Client: The target is small ribosomal subunit protein bS18c: MNKSRRSSRRRSPSIRSHESIDYKNTTLLRRFVSEQGKILSRRMNRLTSKQQRLVATAVKRARILALLPFSNNEN

The starting antibody Fv is: VH: QVQLVQSGAEVKKPGASVKVSCKASGYTFTEALINWVRQAPGQGLEWIGWILIEDGYTKYNEKFKGRVTMTRDTSISTAYMELSRLRSDDTAVYYCATTYIEGDKLKAYWGQGTLVTVSS VL: DIQMTQSPSSLSASVGDRVTITCKASQNIGSWLAWFQQKPGKAPKALIYSASTLFSGVPSRFSGSGSGTDFTLTISSLQPEDFATYYCQQDLNGIWTFGQGTKLEIK

The predicted pose of the binder on its target:
């Protein structure tokens, strides 16, 4: 039996209707950054251009507030 | 050149309120966090709270909650800190400090300080 | 609440000396630690954030290290303009707590 489970369901949206792009919602924001803390591309995040800009702004605010780390550029 | 210019020294009686202003220039004011910090004579630094300029969201040190209000006016790039029900132990230099990100680096700058003296 | 304790409270040193100041957090703060310099009658100046990253314009003789609870500020070769009071500051979860300060005086 192959991947029938995935073929029978629509993909979940990257941001659910009850989720807001908010600098305090670090659980949501962590889904859109790499393990090194870099903000992933819009294509990788599967976001609209507006959503990607909101995520980028929220991540910067979260970094200023010490809620998310700055990116690690040493890879 | 980044500058934070604070309002002048104030002398207040116990029970009064004081409102200190902090005018910013040289960076995009709305992208920043402004912290307020005080220093009593001969003492260390004490955090009062911050305001996130874009949306006006605040967080206060529990010690000051109920007596402090932080606001801003983005049209004139100015942040404010108001402390009410003043006591003599509120005598201190009050600083505003801005932090923001430019590129991938944090920037931080401090105002010159405002002496508030509370005496009868 | 997180408490920050600096050591020593004061020290005397000569120009050219290597100076180390330590800061201890009462609980794990990761790398959420900054260092500030304050001269008498002046506002503080930011030196280091994220435990070890220099702010722009800070001389390379300043360095920071540590994570978790134990942090150090090092001045590799003390200059006349470095005599000041130094504060560590944690900012985990957007709450600032300062150490009590370390006064660095000329010997």

Consultant: Every verdict on binding here is computed from a predicted structure, and neither structures nor outcomes are measured.

Client: Numbering each chain sequentially, how does the variant with VH p.Glu54Val, VH p.Asp55Tyr and VL p.Asn93Gln fare?

Consultant: It is far inferior by the score, so the starting design remains the template. VH Glu54 forms a salt bridge with target Arg61, which valine cannot do. VH Asp55 only grazes target Tyr23, as VL Asn93 does target Leu65, Ala66 and Leu67. The variant has no reliable placement on the target, and no single substitution can be blamed.

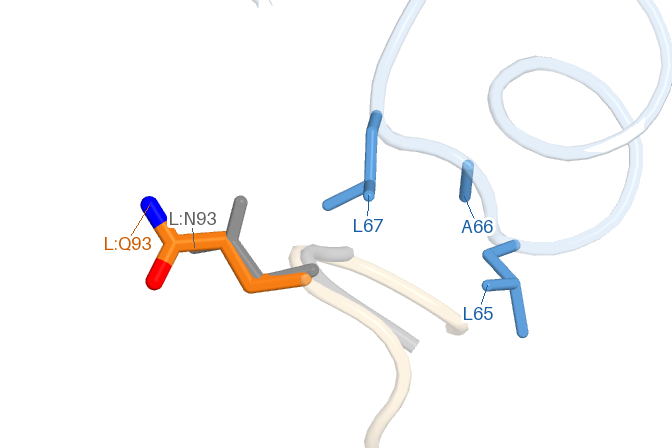
VL p.Asn93Gln is overlaid on the template's pose, with the old side chain gray, the new one orange and target Leu65, Ala66 and Leu67 blue. Each close-up shows one of several predicted models, with close polar atoms joined by dashes; the text counts only contacts that most of the models share.

Client: What about VH p.Ile101Tyr alone?

Consultant: The modelled interaction gets weaker. In CDR-H3, VH Ile101 nestles against target Lys60, Arg63, Ile64 and Phe70. Tyrosine may be too bulky for that space, though the variant's pose is too uncertain to tell.

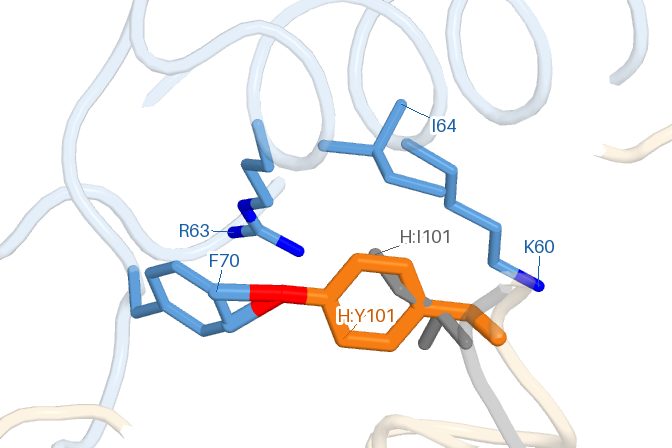
VH p.Ile101Tyr is shown with target Lys60, Arg63, Ile64 and Phe70.

Client: And VH p.Tyr57Arg with VH p.Asp104Leu and VL p.Gly94Tyr?

Consultant: That is a large predicted loss, with no trustworthy pose. In the template, VH Tyr57 rests on target Tyr23 and Lys24, VH Asp104 is peripheral, and VL Gly94 makes a backbone-to-backbone hydrogen bond with target Leu65. Arginine might be repelled by the lysine, or tyrosine might crowd the close approach that glycine allows.

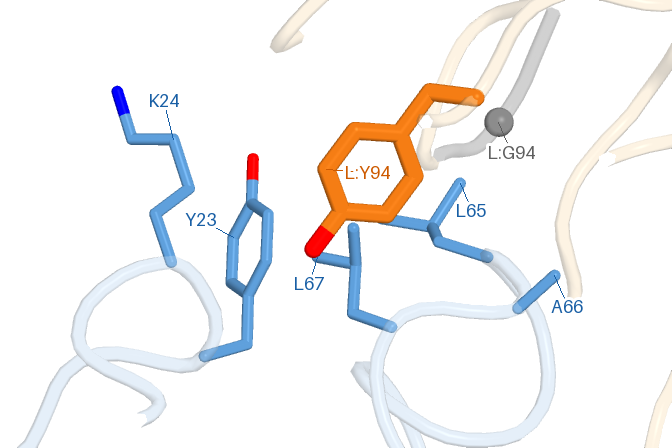
VL p.Gly94Tyr is overlaid on the template's pose, with target Tyr23, Lys24, Leu65, Ala66 and Leu67.

Client: What comes of VH p.Tyr57Gln plus VH p.Thr99Ile?

Consultant: Predicted binding is about the same, and the template stays. VH Gln57 trades ring packing for a hydrogen bond to target Tyr23, while VH Ile99 settles against target Ile64, which threonine hardly reaches. Target Arg61 gains a salt bridge with VH Asp55 but loses packing with VH Glu54. These exchanges may cancel out.

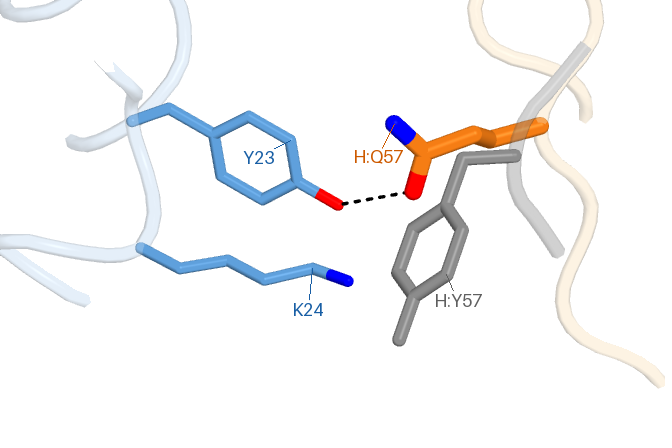
VH p.Tyr57Gln appears with target Tyr23 and Lys24.

Client: How about VH p.Tyr100Met with VL p.Trp32Gly?

Consultant: This variant is much less likely to bind, by the model, and cannot be placed with confidence. VH Tyr100 only brushes target Ile64, but VL Trp32 in CDR-L1 covers target Ala66, Leu68 and Pro69. Stripping away that nonpolar cover is the likelier cause, although it is not tested alone.

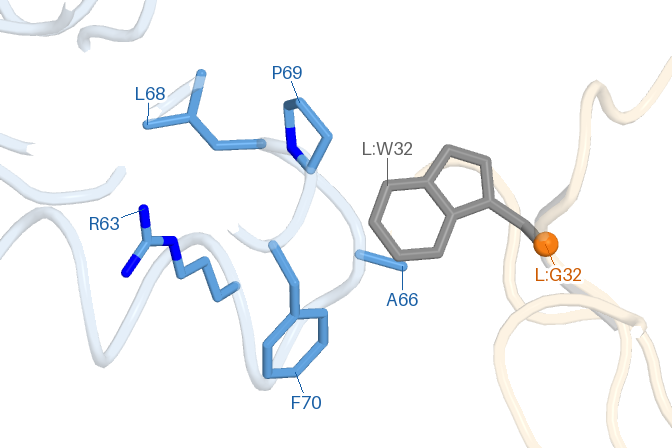
VL p.Trp32Gly is overlaid on the template's pose, with target Arg63, Ala66, Leu68, Pro69 and Phe70.

Client: What do VH p.Glu54Gln, VH p.Tyr57Met and VH p.Asp104Trp do together?

Consultant: They leave the score roughly level and are not kept. VH Gln54 replaces the salt bridge to target Arg61 with a hydrogen bond and still leans on it. VH Met57 holds target Tyr23 but lets go of Lys24, and VH Trp104 reaches target Ile39. The salt bridge seems dispensable in this combination.

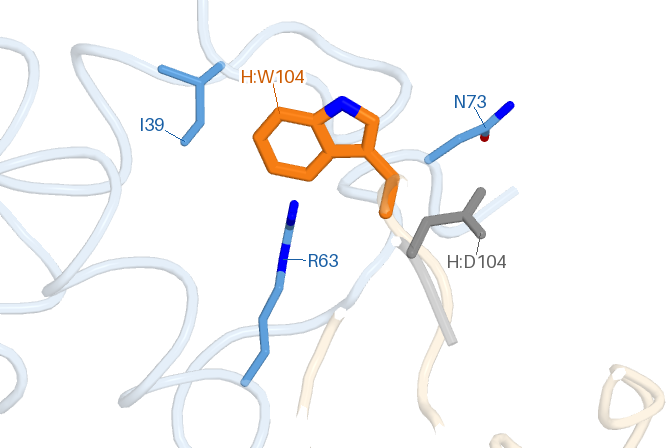
VH p.Asp104Trp is drawn with target Ile39, Arg63 and Asn73.

Client: And VL p.Trp96Arg?

Consultant: It is predicted to boost binding, and this variant becomes the template. The CDR-L3 tryptophan has no consistent contact with the target, whereas arginine donates a hydrogen bond to the backbone of target Ile64. That residue lies near a helix end, where exposed carbonyls plausibly welcome a long, positive side chain. VH Asp55 also gains packing and a hydrogen bond with target Tyr23.

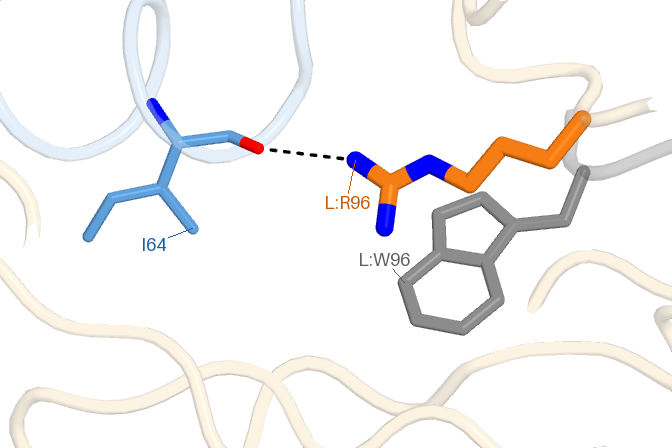
VL p.Trp96Arg is shown with target Ile64.

Client: What happens with VH p.Ile101Ser?

Consultant: It is inferior by the score, so isoleucine stays. Serine loses target Lys60 and Arg63 and merely skims Ile64 and Phe70. Since both serine and tyrosine fall short, the site appears to need a nonpolar side chain of a particular size and shape.

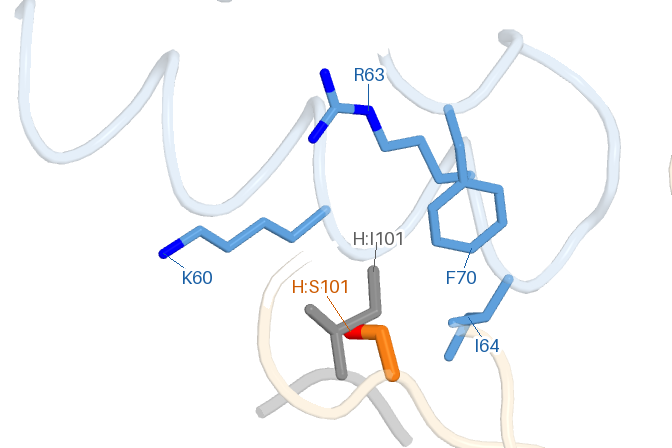
VH p.Ile101Ser appears with target Lys60, Arg63, Ile64 and Phe70.

Client: How does VH p.Glu31Ile compare?

Consultant: The modelled interaction is essentially unchanged, and the template stands. Either side chain at this CDR-H1 position has only a glancing contact with target Ile64. Elsewhere, VH Gly103 gains a backbone hydrogen bond to target Lys60 and VL Trp32 meets target Phe70, without evident benefit.

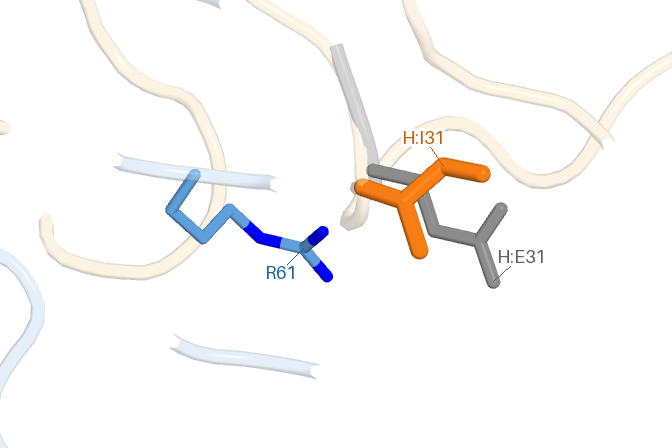
VH p.Glu31Ile is drawn with target Arg61.

Client: What about VH p.Leu33Ala, VH p.Glu54Ala and VL p.Arg96Val?

Consultant: That is a predicted gain, and all three enter the template. Yet each gives something up: VH Ala33 most of the packing against target Ile64 and Leu65, VH Ala54 the salt bridge with target Arg61, and VL Val96 the backbone hydrogen bond. VH Tyr57 also slips off target Tyr23, while VH Leu52 gains packing against target Arg61 and Leu65. Smaller neighbours may let CDR-H2 settle differently, but the contacts do not readily explain the result.

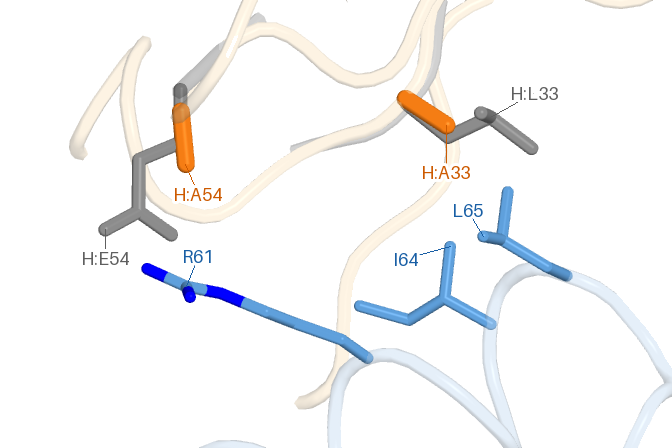
VH p.Leu33Ala and VH p.Glu54Ala are shown with target Arg61, Ile64 and Leu65.

Client: And VL p.Asp91Gly?

Consultant: It is predicted to diminish binding and is dropped. VL Asp91 in CDR-L3 sits against target Ala66, which glycine scarcely reaches. New backbone hydrogen bonds, from VL Asn93 to target Ala66 and VL Gly94 to target Leu65, do not compensate, nor does VL Trp32 meeting target Phe70. Glycine may make the loop too flexible.

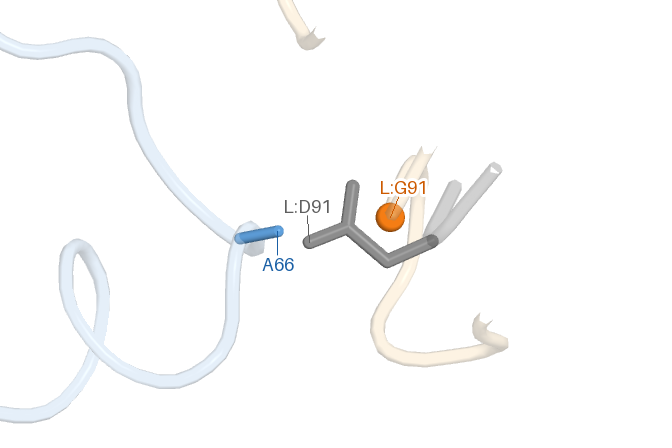
VL p.Asp91Gly appears with target Ala66.

Client: What does VL p.Asp91Ser do alongside VL p.Val96Arg?

Consultant: The pair is superior by the score and is carried forward. VL Ser91 also gives up most contact with target Ala66, but VL Arg96, unlike valine, hydrogen-bonds to the backbone of target Ile64 and Leu65. VL Gly94 gains a backbone bond with target Ala66 too. Arginine's earlier result suggests that it contributes, though serine's share cannot be separated.

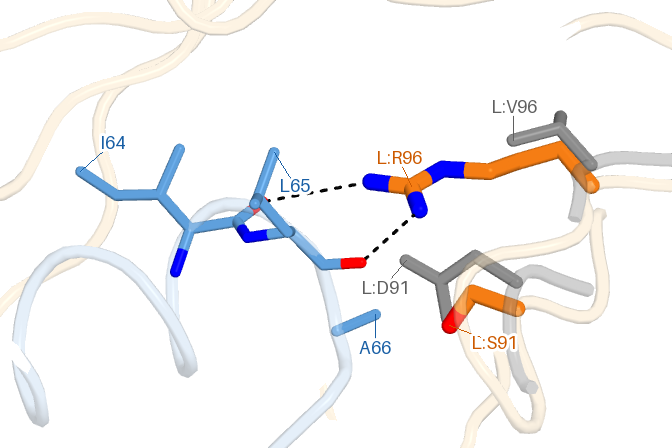
VL p.Val96Arg and VL p.Asp91Ser are drawn with target Ile64, Leu65 and Ala66.

Client: How do VH p.Asp55Trp, VL p.Trp32Lys and VL p.Asn93Met fare?

Consultant: The modelled interaction gets far weaker, and no dependable pose emerges. The variant removes the hydrogen-bonding VH Asp55 from beside target Tyr23 and puts a charge where VL Trp32 covers nonpolar target Ala66, Leu68 and Pro69. Either could be costly. VL Asn93 has little contact to lose, but its substitution may matter too.

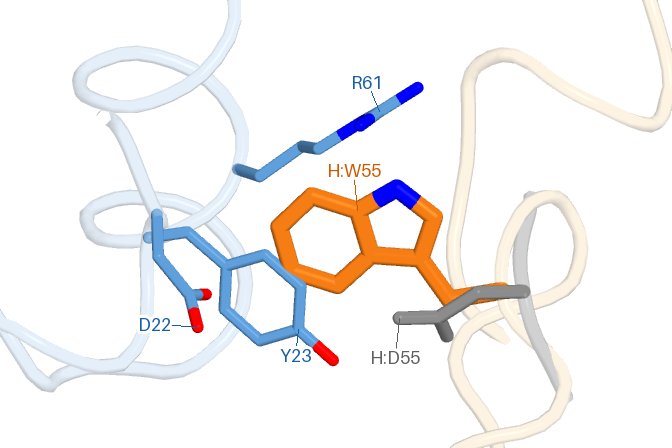
VH p.Asp55Trp is overlaid on the template's pose, with target Asp22, Tyr23 and Arg61.

Client: And VH p.Ala54Asp with VH p.Asp55Val and VL p.Ser91Ala?

Consultant: By the model, this variant is less likely to bind than the template. VH Asp54 forms a salt bridge with target Arg61, but VH Val55 loses the hydrogen bond and packing with target Tyr23. VL Ala91, like serine, hardly meets target Ala66. VL Trp32 gains target Leu67, while VH Tyr57 leaves target Lys24 and VL Gly94 loses its backbone bond. An acid may be more useful at VH 55 than at VH 54.

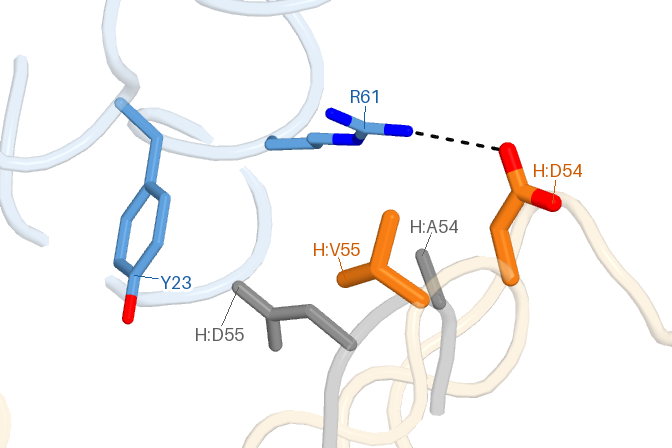
VH p.Asp55Val and VH p.Ala54Asp are shown with target Tyr23 and Arg61.

Client: What comes of VH p.Leu52Tyr, VH p.Leu106Phe and VL p.Trp32Met?

Consultant: The modelled interaction gets stronger, making this the template. VH Tyr52 keeps leucine's packing against target Tyr23, Arg61 and Leu65 and adds a hydrogen bond to that arginine. VH Phe106, like leucine, lies against target Phe70. VL Met32 retains target Ala66 and Pro69 but not Leu68, and VH Ile101 loses target Arg63. The new hydrogen bond and the aromatic pairing are plausible contributors, though neither is isolated.

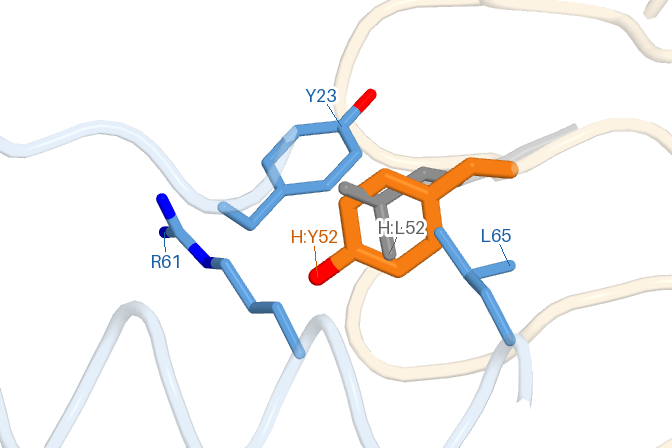
VH p.Leu52Tyr appears with target Tyr23, Arg61 and Leu65.

Client: How about VH p.Asp55Tyr with VH p.Ile101Met?

Consultant: It is a large predicted loss. VH Tyr55 still rests on target Tyr23, but its hydrogen bond goes to target Arg61 instead. VH Met101 keeps target Ile64 and Phe70 and loses Lys60. Target Ile64 gains packing from VH Phe106 and a backbone hydrogen bond from VL Arg96. Aspartate's charge or isoleucine's branched shape may be missed, but the contacts hardly account for so large a drop.

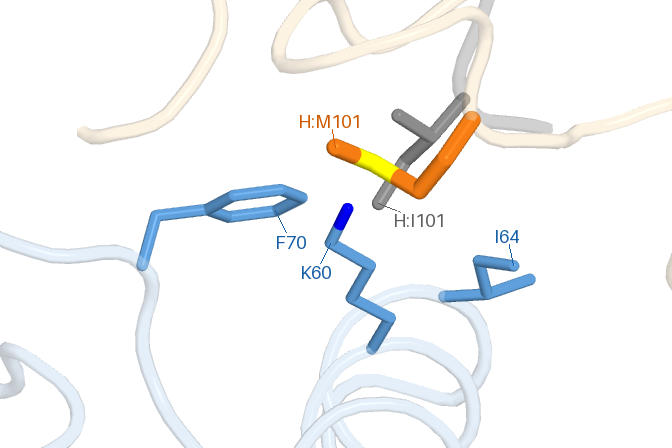
VH p.Ile101Met is drawn with target Lys60, Ile64 and Phe70.

Client: Which design is best overall?

Consultant: It carries VH p.Leu33Ala, p.Leu52Tyr, p.Glu54Ala and p.Leu106Phe, with VL p.Trp32Met, p.Asp91Ser and p.Trp96Arg. It is far superior to the start by the score, and its interface is predicted with confidence. Its sequence is: VH: QVQLVQSGAEVKKPGASVKVSCKASGYTFTEAAINWVRQAPGQGLEWIGWIYIADGYTKYNEKFKGRVTMTRDTSISTAYMELSRLRSDDTAVYYCATTYIEGDKFKAYWGQGTLVTVSS VL: DIQMTQSPSSLSASVGDRVTITCKASQNIGSMLAWFQQKPGKAPKALIYSASTLFSGVPSRFSGSGSGTDFTLTISSLQPEDFATYYCQQSLNGIRTFGQGTKLEIK

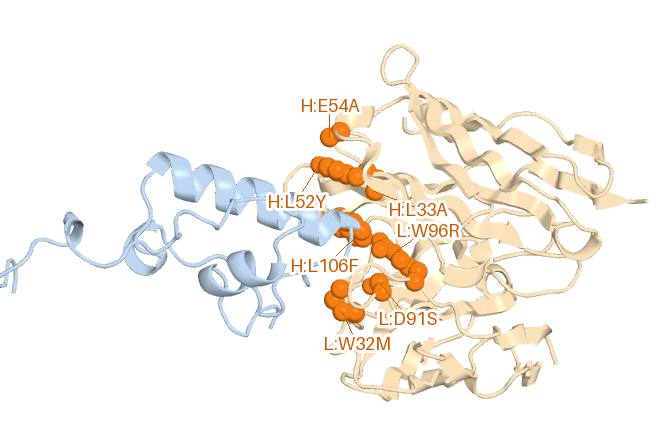
The whole final complex shows the target in pale blue and the binder in pale orange, with side chains that differ from the start as orange spheres.

Client: So what does this target want from a binder?

Consultant: The predictions favor nonpolar cover over the target's helix and loop from Lys60 to Phe70. VH Ile101 fits against target Lys60, Ile64 and Phe70, the rings of VH Phe106 and VL Tyr49 also meet that phenylalanine, and VH Trp50 covers target Leu65. At VL 32, a sizeable nonpolar side chain, methionine or tryptophan, suits target Ala66 and Pro69.

They also favor well-placed hydrogen bonds. VL Arg96 reaches the target backbone around Leu65, and VL Gly94 pairs with the backbone of target Ala66. In CDR-H2, VH Tyr52 bonds to target Arg61 and VH Asp55 to target Tyr23, while VH Tyr57 lies over target Tyr23 and Lys24. Although the target is rich in basic residues, a salt bridge from VH 54 appears optional.

The predictions most clearly disfavor tyrosine or serine at VH 101 and glycine at VL 91. On evidence from combined substitutions only, they also argue against aromatic or nonpolar replacements for VH Asp55, glycine or lysine at VL 32, and a bulky side chain at VL 94.